Client: Which surface of the target does the binder cover?

Consultant: The target is the reductase component of 3-hydroxy-9,10-secoandrosta-1,3,5(10)-triene-9,17-dione monooxygenase from Alphaproteobacteria. The binder, a 72-residue miniprotein with two helices, covers its N-terminal segment, a patch bearing two tryptophans, and a strand leading into an acidic loop. All structures and binding effects here are model predictions, not experimental findings.

Client: Here is the target sequence: MPFDHRQFRDVMGSFATGVAVATARDAAGRPAGVTVSSFTSVSLDPPLILFCLEWVAETWPAFRDGTHFAVNILAEGQAATSSRFASVRLDRWAGVEYREGLHGCPLLTDSVGWVVCRKETVHEGGDHAIIVGRVEALESDPTRAPLLHFRGAYGRFDRAG

And the starting binder, our first parent sequence: GIFKSDAEWERFLRRQVEEIERNRRRYVDQARRQGDYDEVREAEAYYRRKLRRYAEVIAETEAPVAAEEAAQ

A model of the two together, with the target as the first chain:
Amino acid sequence: MPFDHRQFRDVMGSFATGVAVATARDAAGRPAGVTVSSFTSVSLDPPLILFCLEWVAETWPAFRDGTHFAVNILAEGQAATSSRFASVRLDRWAGVEYREGLHGCPLLTDSVGWVVCRKETVHEGGDHAIIVGRVEALESDPTRAPLLHFRGAYGRFDRAG
Amino acid sequence: GIFKSDAEWERFLRRQVEEIERNRRRYVDQARRQGDYDEVREAEAYYRRKLRRYAEVIAETEAPVAAEEAAQ
Repeated sequence: MPFDHRQFRDVMGSFATGVAVATARDAAGRPAGVTVSSFTSVSLDPPLILFCLEWVAETWPAFRDGTHFAVNILAEGQAATSSRFASVRLDRWAGVEYREGLHGCPLLTDSVGWVVCRKETVHEGGDHAIIVGRVEALESDPTRAPLLHFRGAYGRFDRAG
Repeated sequence: GIFKSDAEWERFLRRQVEEIERNRRRYVDQARRQGDYDEVREAEAYYRRKLRRYAEVIAETEAPVAAEEAAQ
């Protein structure tokens, strides 16, 4: 193999990203959430986005079986929220402040913005599912700055200078 | 969508496990040949965790499929 897992992660980590939490409801109606950095826009018309999720993630059944999900774009003050939804915890939602969005999708408070999607398609991406969503509602808060992730560290956005 | 049945999902997971096992052998063997024993240890731990997680998910879906296959 021409490179190892560390080199792959190092090169991919050179692409700074925002941080997002994908949210949905499971079959029992309980909230599900998972931190992702793989969120991106796909199309304007129709309005499509995607994110990627490990096939064996604890949250996969909620995204596999549900018809709708949200993606919550985290603000610079939400690093703890990012770590919470990246971890494997039974009480991941305990004390988390959120409201119901369209189709009951959980919307985390204090985010930079969010989209609510109908699941459009799911594609095989090696050890991840590529989940494409058609956007049905969205909002942003222009007063908030984003949480960034670069080379394994959280960062803040510094506008042009 | 992508999976029409629990049986199809389980077969997909088992194919994933086969690919992971092939990748493990190739990767770890290369690290051993290079004498990089810290990498061997880290790679073994990585693949052990990954394969354990796949086995757990398969077990959660396997019983109905195994019973169906045995009934044939």

Binder R26 only grazes target M1. If I introduce R to K at position 26, in the first helix, does binding go down?

Consultant: No, it is predicted to hold steady, and the parent sequence stays. Lysine keeps the charge but makes no lasting contact, which suggests the arginine's touch matters little.

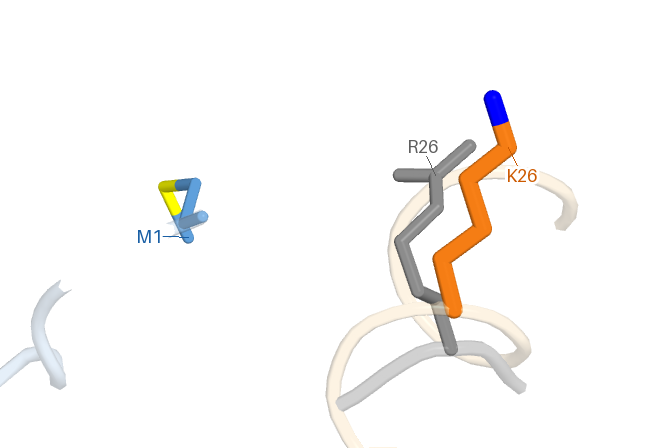
R to K at binder position 26 near target M1, with the old side chain gray, the new one orange and target residues blue. Throughout, dashed lines are the polar contacts of just the one model drawn; some don't hold up in repeat predictions, and the text doesn't count them.

Client: Binder E19, in the same helix, has no stable contact. Say what E to T at position 19 does to the interaction.

Consultant: It tightens the predicted interaction, and this mutant becomes the parent sequence. Threonine makes no stable contact either, and binder Q30 loses a hydrogen bond to the backbone of target M1, so the contacts don't explain the gain.

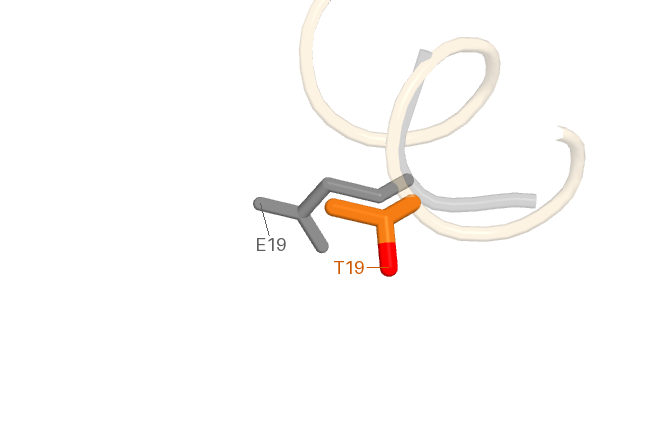
E to T at binder position 19, with no target residue close enough to draw.

Client: Binder L13, also in the first helix, brushes target V56. For L to V at position 13, which way does binding move?

Consultant: Sharply downward in the prediction, with no reliable placement of the binder. So faint a contact hardly explains that. Valine is shorter and less suited to helices, so it may disturb the binder's own packing.

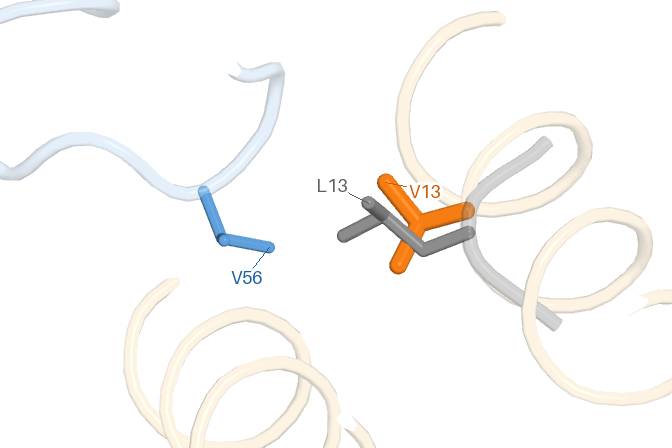
L to V at binder position 13, beside target V56.

Client: Binder F3, in the opening loop, rests against target W55 and W60. Report the expected outcome of F to A at position 3.

Consultant: Likely much impaired relative to the parent sequence. No convincing complex emerges. Alanine's methyl group presumably cannot replace a ring that covers two tryptophans.

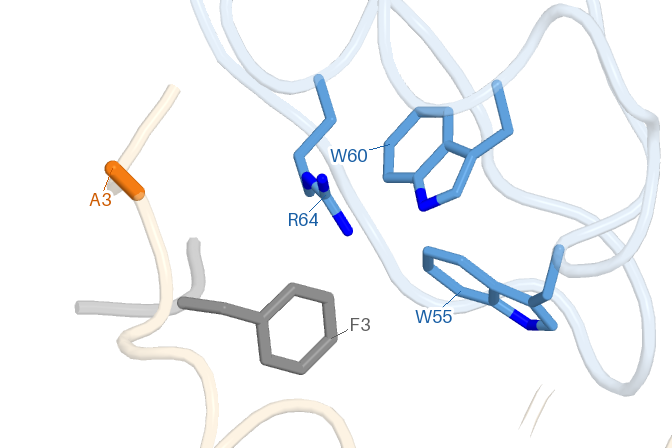
F to A at binder position 3, with target W55, W60 and R64.

Client: Binder Y27, in the first helix, packs against target M1, D4 and H5 and hydrogen-bonds to the H5 backbone. What happens with Y to F at position 27?

Consultant: Predicted binding is roughly unchanged, so the parent sequence stays. Phenylalanine loses the hydrogen bond and the M1 contact but still lies against D4 and H5. The hydroxyl appears dispensable.

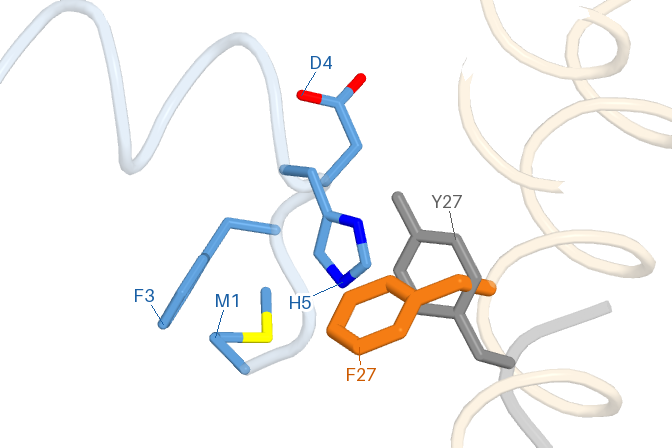
Y to F at binder position 27, with target M1, F3, D4 and H5.

Client: Binder W9 lies against target W55 and W60. In the second helix, binder E39 forms a salt bridge with target R6 near the like-charged D4, while binder R53 and V57 press on target V56, R53 also hydrogen-bonding to its backbone. With W to Y at position 9, E to L at 39, R to G at 53 and V to I at 57, does binding go down?

Consultant: Yes, it drops steeply in the prediction, and the binder finds no dependable position. A smaller ring, a lost charge and a helix-loosening glycine could each contribute, but no single mutation can be blamed.

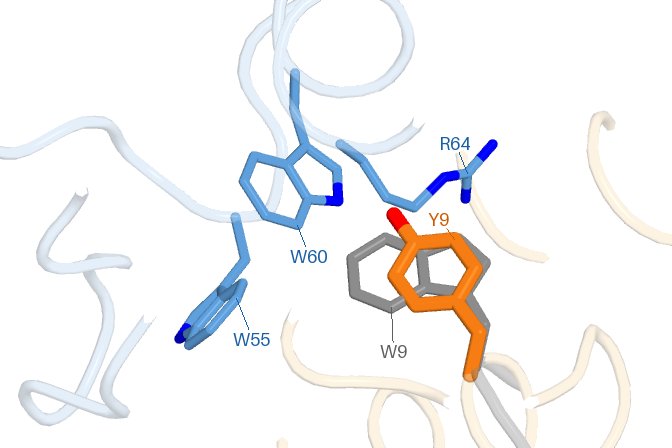
W to Y at binder position 9, laid onto the parent sequence's pose, with target W55, W60 and R64.

Client: Binder I2 touches target V122. In the second helix, binder E39 pairs with target R6, binder E42 skims target R6 and R9, and binder Y46 leans on target H5. What do I to V at position 2, E to K at 39, E to Q at 42 and Y to N at 46 do together?

Consultant: They greatly loosen the predicted interaction. Valine still reaches V122, but lysine only grazes target D4, glutamine and asparagine make no lasting contacts, and binder Y27 lets go of H5. Removing both the acids facing the arginines and the packing around H5 plausibly releases this end of the interface.

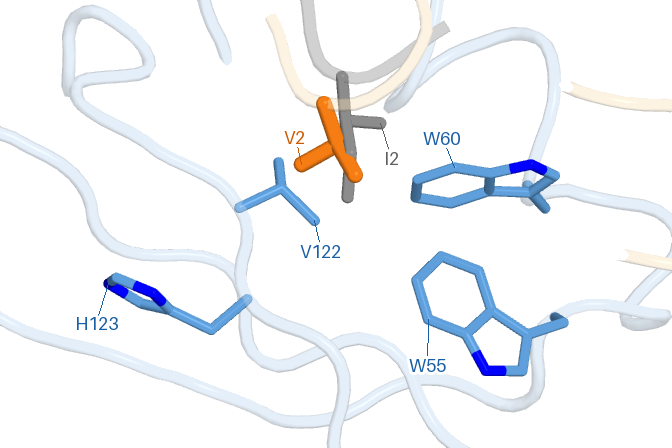
I to V at binder position 2, with target W55, W60, V122 and H123.

Client: Binder Q16, in the first helix, hydrogen-bonds to target E124 and the backbone of target G126. Indicate the direction of any change for Q to Y at position 16.

Consultant: Downward: computed binding deteriorates badly, leaving no trustworthy pose. A bulky, rigid ring may not fit against this loop as a slender, flexible chain does.

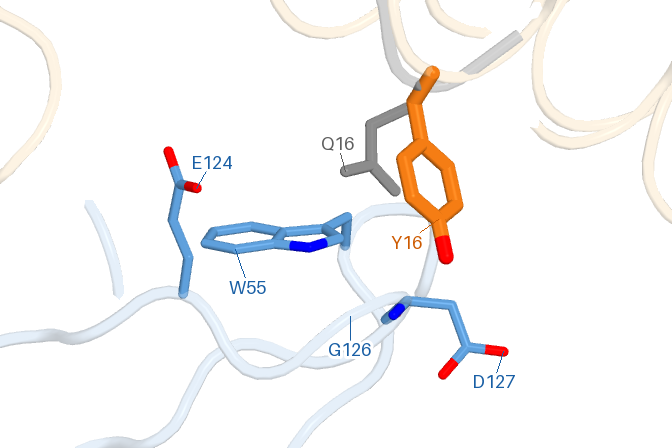
Q to Y at binder position 16, with target W55, E124, G126 and D127.

Client: Binder R53 packs against target V56 and hydrogen-bonds to its backbone. What is the expected outcome of R to M at position 53 alone?

Consultant: Likely impaired relative to the parent sequence. Methionine keeps the packing but cannot donate that hydrogen bond, which probably accounts for some of the loss. Binder Q16 also loses its bond to target G126, and a new salt bridge from binder K50 to target E54 doesn't compensate.

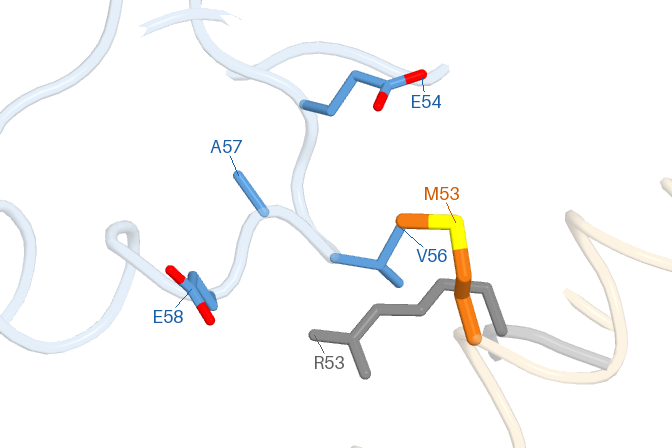
R to M at binder position 53, with target E54, V56, A57 and E58.

Client: Binder F3 covers target W55 and W60, and binder E42 lightly touches target R6 and R9. What if we go with F to G at position 3 and E to Q at 42?

Consultant: Predicted binding gets far weaker, with no credible docking. The two mutations aren't separated here, but the alanine mutant suggests that losing the ring could be enough.

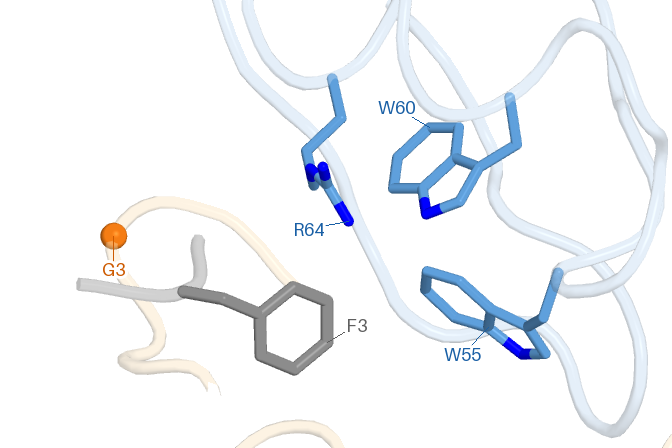
F to G at binder position 3, with target W55, W60 and R64.

Client: Binder I2 sits against target V122, while binder Q34, in the first helix, has no regular partner. If I introduce I to M at position 2 and Q to K at 34, does binding go down?

Consultant: No, it is predicted to go up, and both mutations enter the parent sequence. Methionine spans target W55 as well as V122, while lysine makes no stable contact. Binder Q30 regains its bond to target M1, and binder D36 pairs with target R6. The longer reach at position 2 may help, though neither mutation is tested alone.

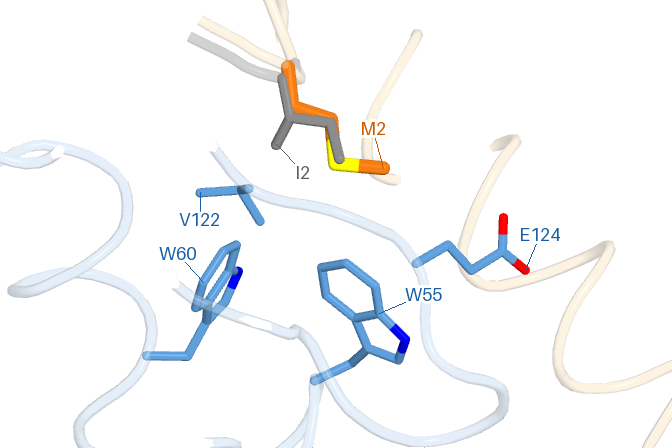
I to M at binder position 2, with target W55, W60, V122 and E124.

Client: Binder G1, at the chain's tip, has no lasting contact. Say what G to S at position 1 does.

Consultant: Nothing notable; the predicted interaction holds, and the parent sequence keeps glycine. Serine finds no partner either, as might be expected at a free end, although binder M2 adds a contact with target H123.

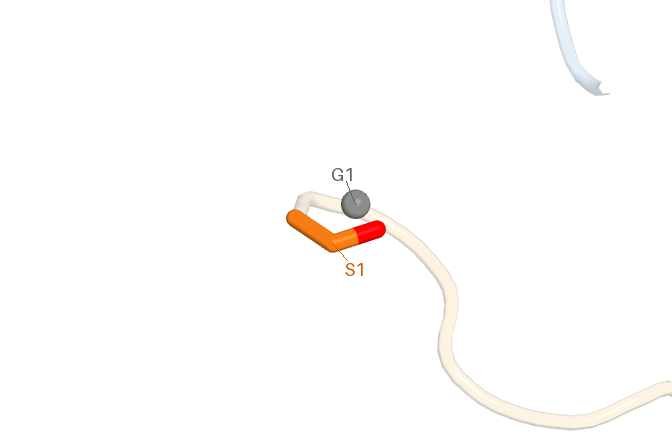
G to S at binder position 1, with no target residue near enough to show.

Client: Neither binder R14 in the first helix nor binder A43 in the second steadily touches the target. Which way does binding move with R to Q at position 14 and A to L at 43?

Consultant: No directional change is predicted, so neither is kept. Glutamine stays out of contact, leucine reaches target H5, and binder K34 pairs with target D4. Losses may offset this: binder F3 leaves target W60, and binder Q16 and Y27 each give up a hydrogen bond.

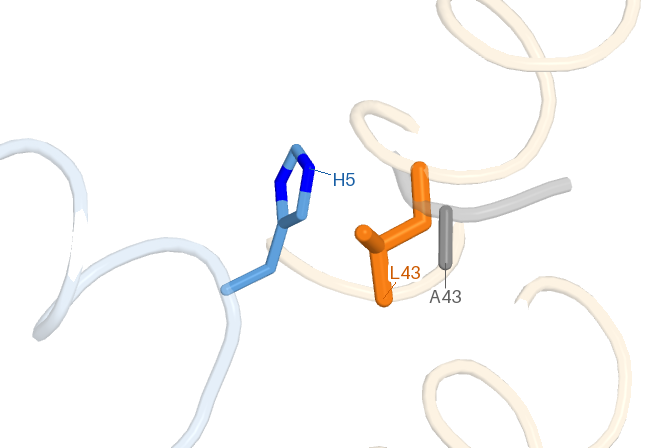
A to L at binder position 43, beside target H5.

Client: Binder Q16 hydrogen-bonds to target E124 and G126, while binder N23, R26 and A43 lack stable contacts. Report the expected outcome of Q to M at position 16, N to T at 23, R to A at 26 and A to L at 43.

Consultant: Likely improved, and all four join the parent sequence. Methionine packs along target G126 and D127, leucine meets target H5, and threonine and alanine graze target M1. Binder R15 gains a salt bridge with target E124, and binder Q30 adds a hydrogen bond to the backbone of target F3. Flexible methionine may fit where tyrosine seemingly cannot, but the credit belongs to the group.

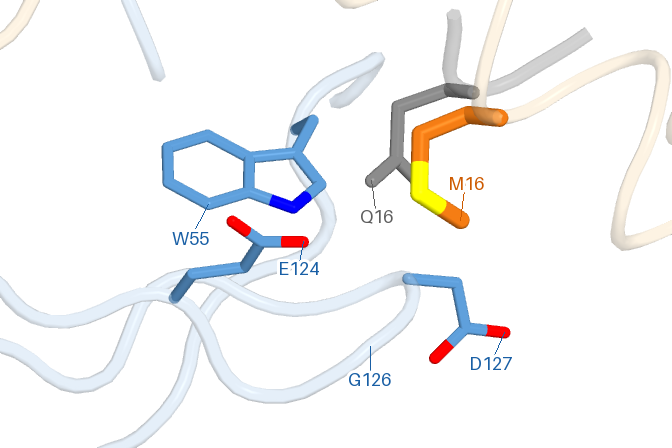
Q to M at binder position 16, with target W55, E124, G126 and D127.

Client: Binder M2 now touches target W55, V122 and E124, while binder V65, in the second helix, has no steady contact. What happens with M to I at position 2 and V to I at 65?

Consultant: Nothing really; predicted binding is about the same, and the parent sequence stands. Isoleucine at 2 packs against target V122 and H123, position 65 stays uninvolved, and binder R15 loses its salt bridge. Either hydrophobic side chain seems to serve at position 2.

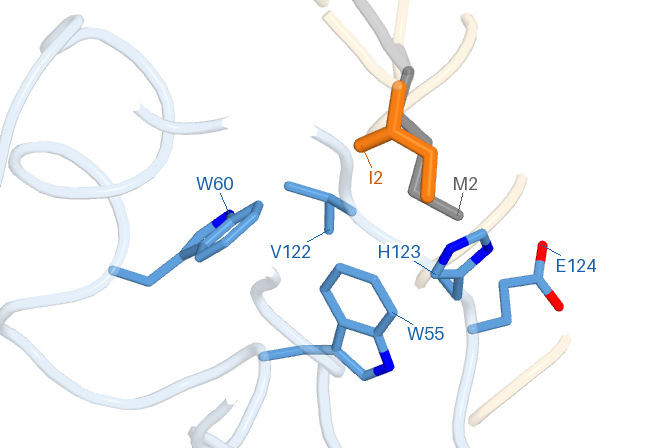
M to I at binder position 2, with target W55, W60, V122, H123 and E124.

Client: Along the binder's second helix, L43 touches target H5, K50 forms a salt bridge with target D127, and R53 and Y54 hold target V56. With L to T at position 43, K to H at 50, R to T at 53 and Y to N at 54, does binding go down?

Consultant: Yes, it is predicted to fall heavily, and no pose is convincing. These shorter or smaller side chains probably weaken several contacts at once, and may also destabilize the helix.

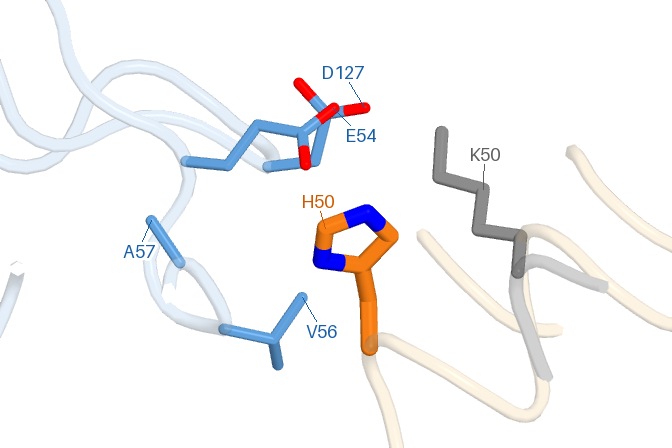
K to H at binder position 50, laid onto the parent sequence's pose, with target E54, V56, A57 and D127.

Client: Binder M2 covers target W55, V122 and E124, and binder Q30 bonds to the backbone of target M1 and F3. Binder K50 pairs with target D127, and binder V57 touches target V56. What do M to S at position 2, Q to N at 30, K to F at 50 and V to L at 57 do?

Consultant: They loosen the predicted interaction severely. Serine and asparagine fall out of contact. Phenylalanine packs against V56 and D127 but cannot form the salt bridge, while leucine still meets V56. The combined losses probably outweigh a new salt bridge from binder K4 to target E124.

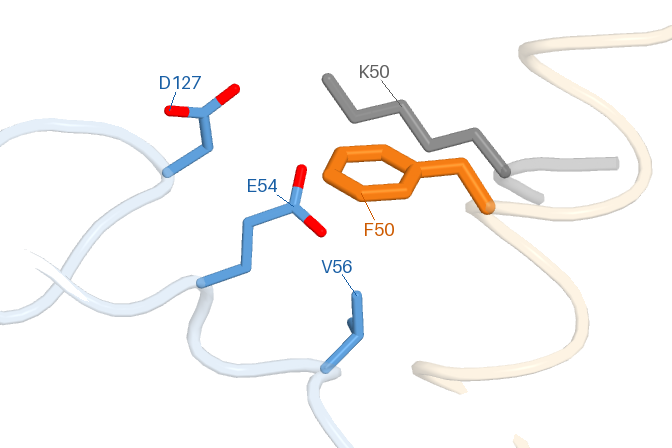
K to F at binder position 50, with target E54, V56 and D127.

Client: Which design comes out best overall?

Consultant: The current parent sequence, predicted to bind far better than the start, with a confidently modelled interface. It carries M2, M16, T19, T23, A26, K34 and L43: GMFKSDAEWERFLRRMVETIERTRRAYVDQARRKGDYDEVRELEAYYRRKLRRYAEVIAETEAPVAAEEAAQ

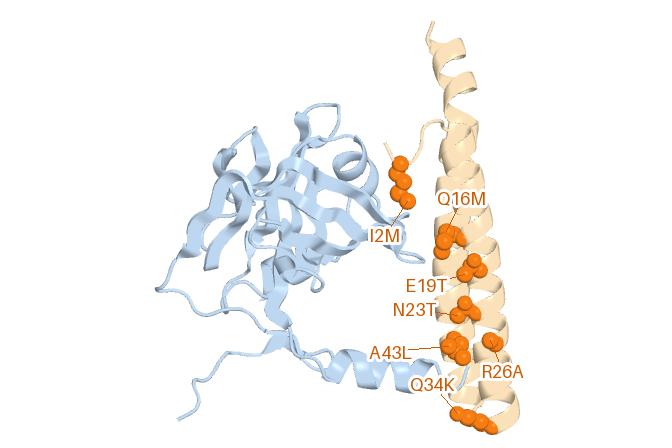
The whole final complex, target pale blue and binder pale orange, with side chains that differ from the start as orange spheres.

Client: So what does this target want from a binder?

Consultant: The predictions favor aromatic cover for target W55 and W60, supplied by binder F3, W9 and F12, with methionine or isoleucine at position 2 beside target V122. Around target V56, they favor binder Y54, V57 and especially R53, which offers both packing and a backbone hydrogen bond.

At the acidic strand and loop, the best design has a flexible binder M16, with binder R15 and K50 pairing with target E124 and D127. At the target's N-terminus, it surrounds H5 with a ring at binder position 27 plus L43 and Y46, and binder Q30 bonds to the backbone. Binder K34 meets target D4, and binder D36 and E39 meet target R6. Many of these roles rest on modelled contacts or grouped mutations alone.

The predictions argue against a small residue at binder position 3, valine at 13, tyrosine at 16, methionine at 53, and stripping several polar and packing contacts at once.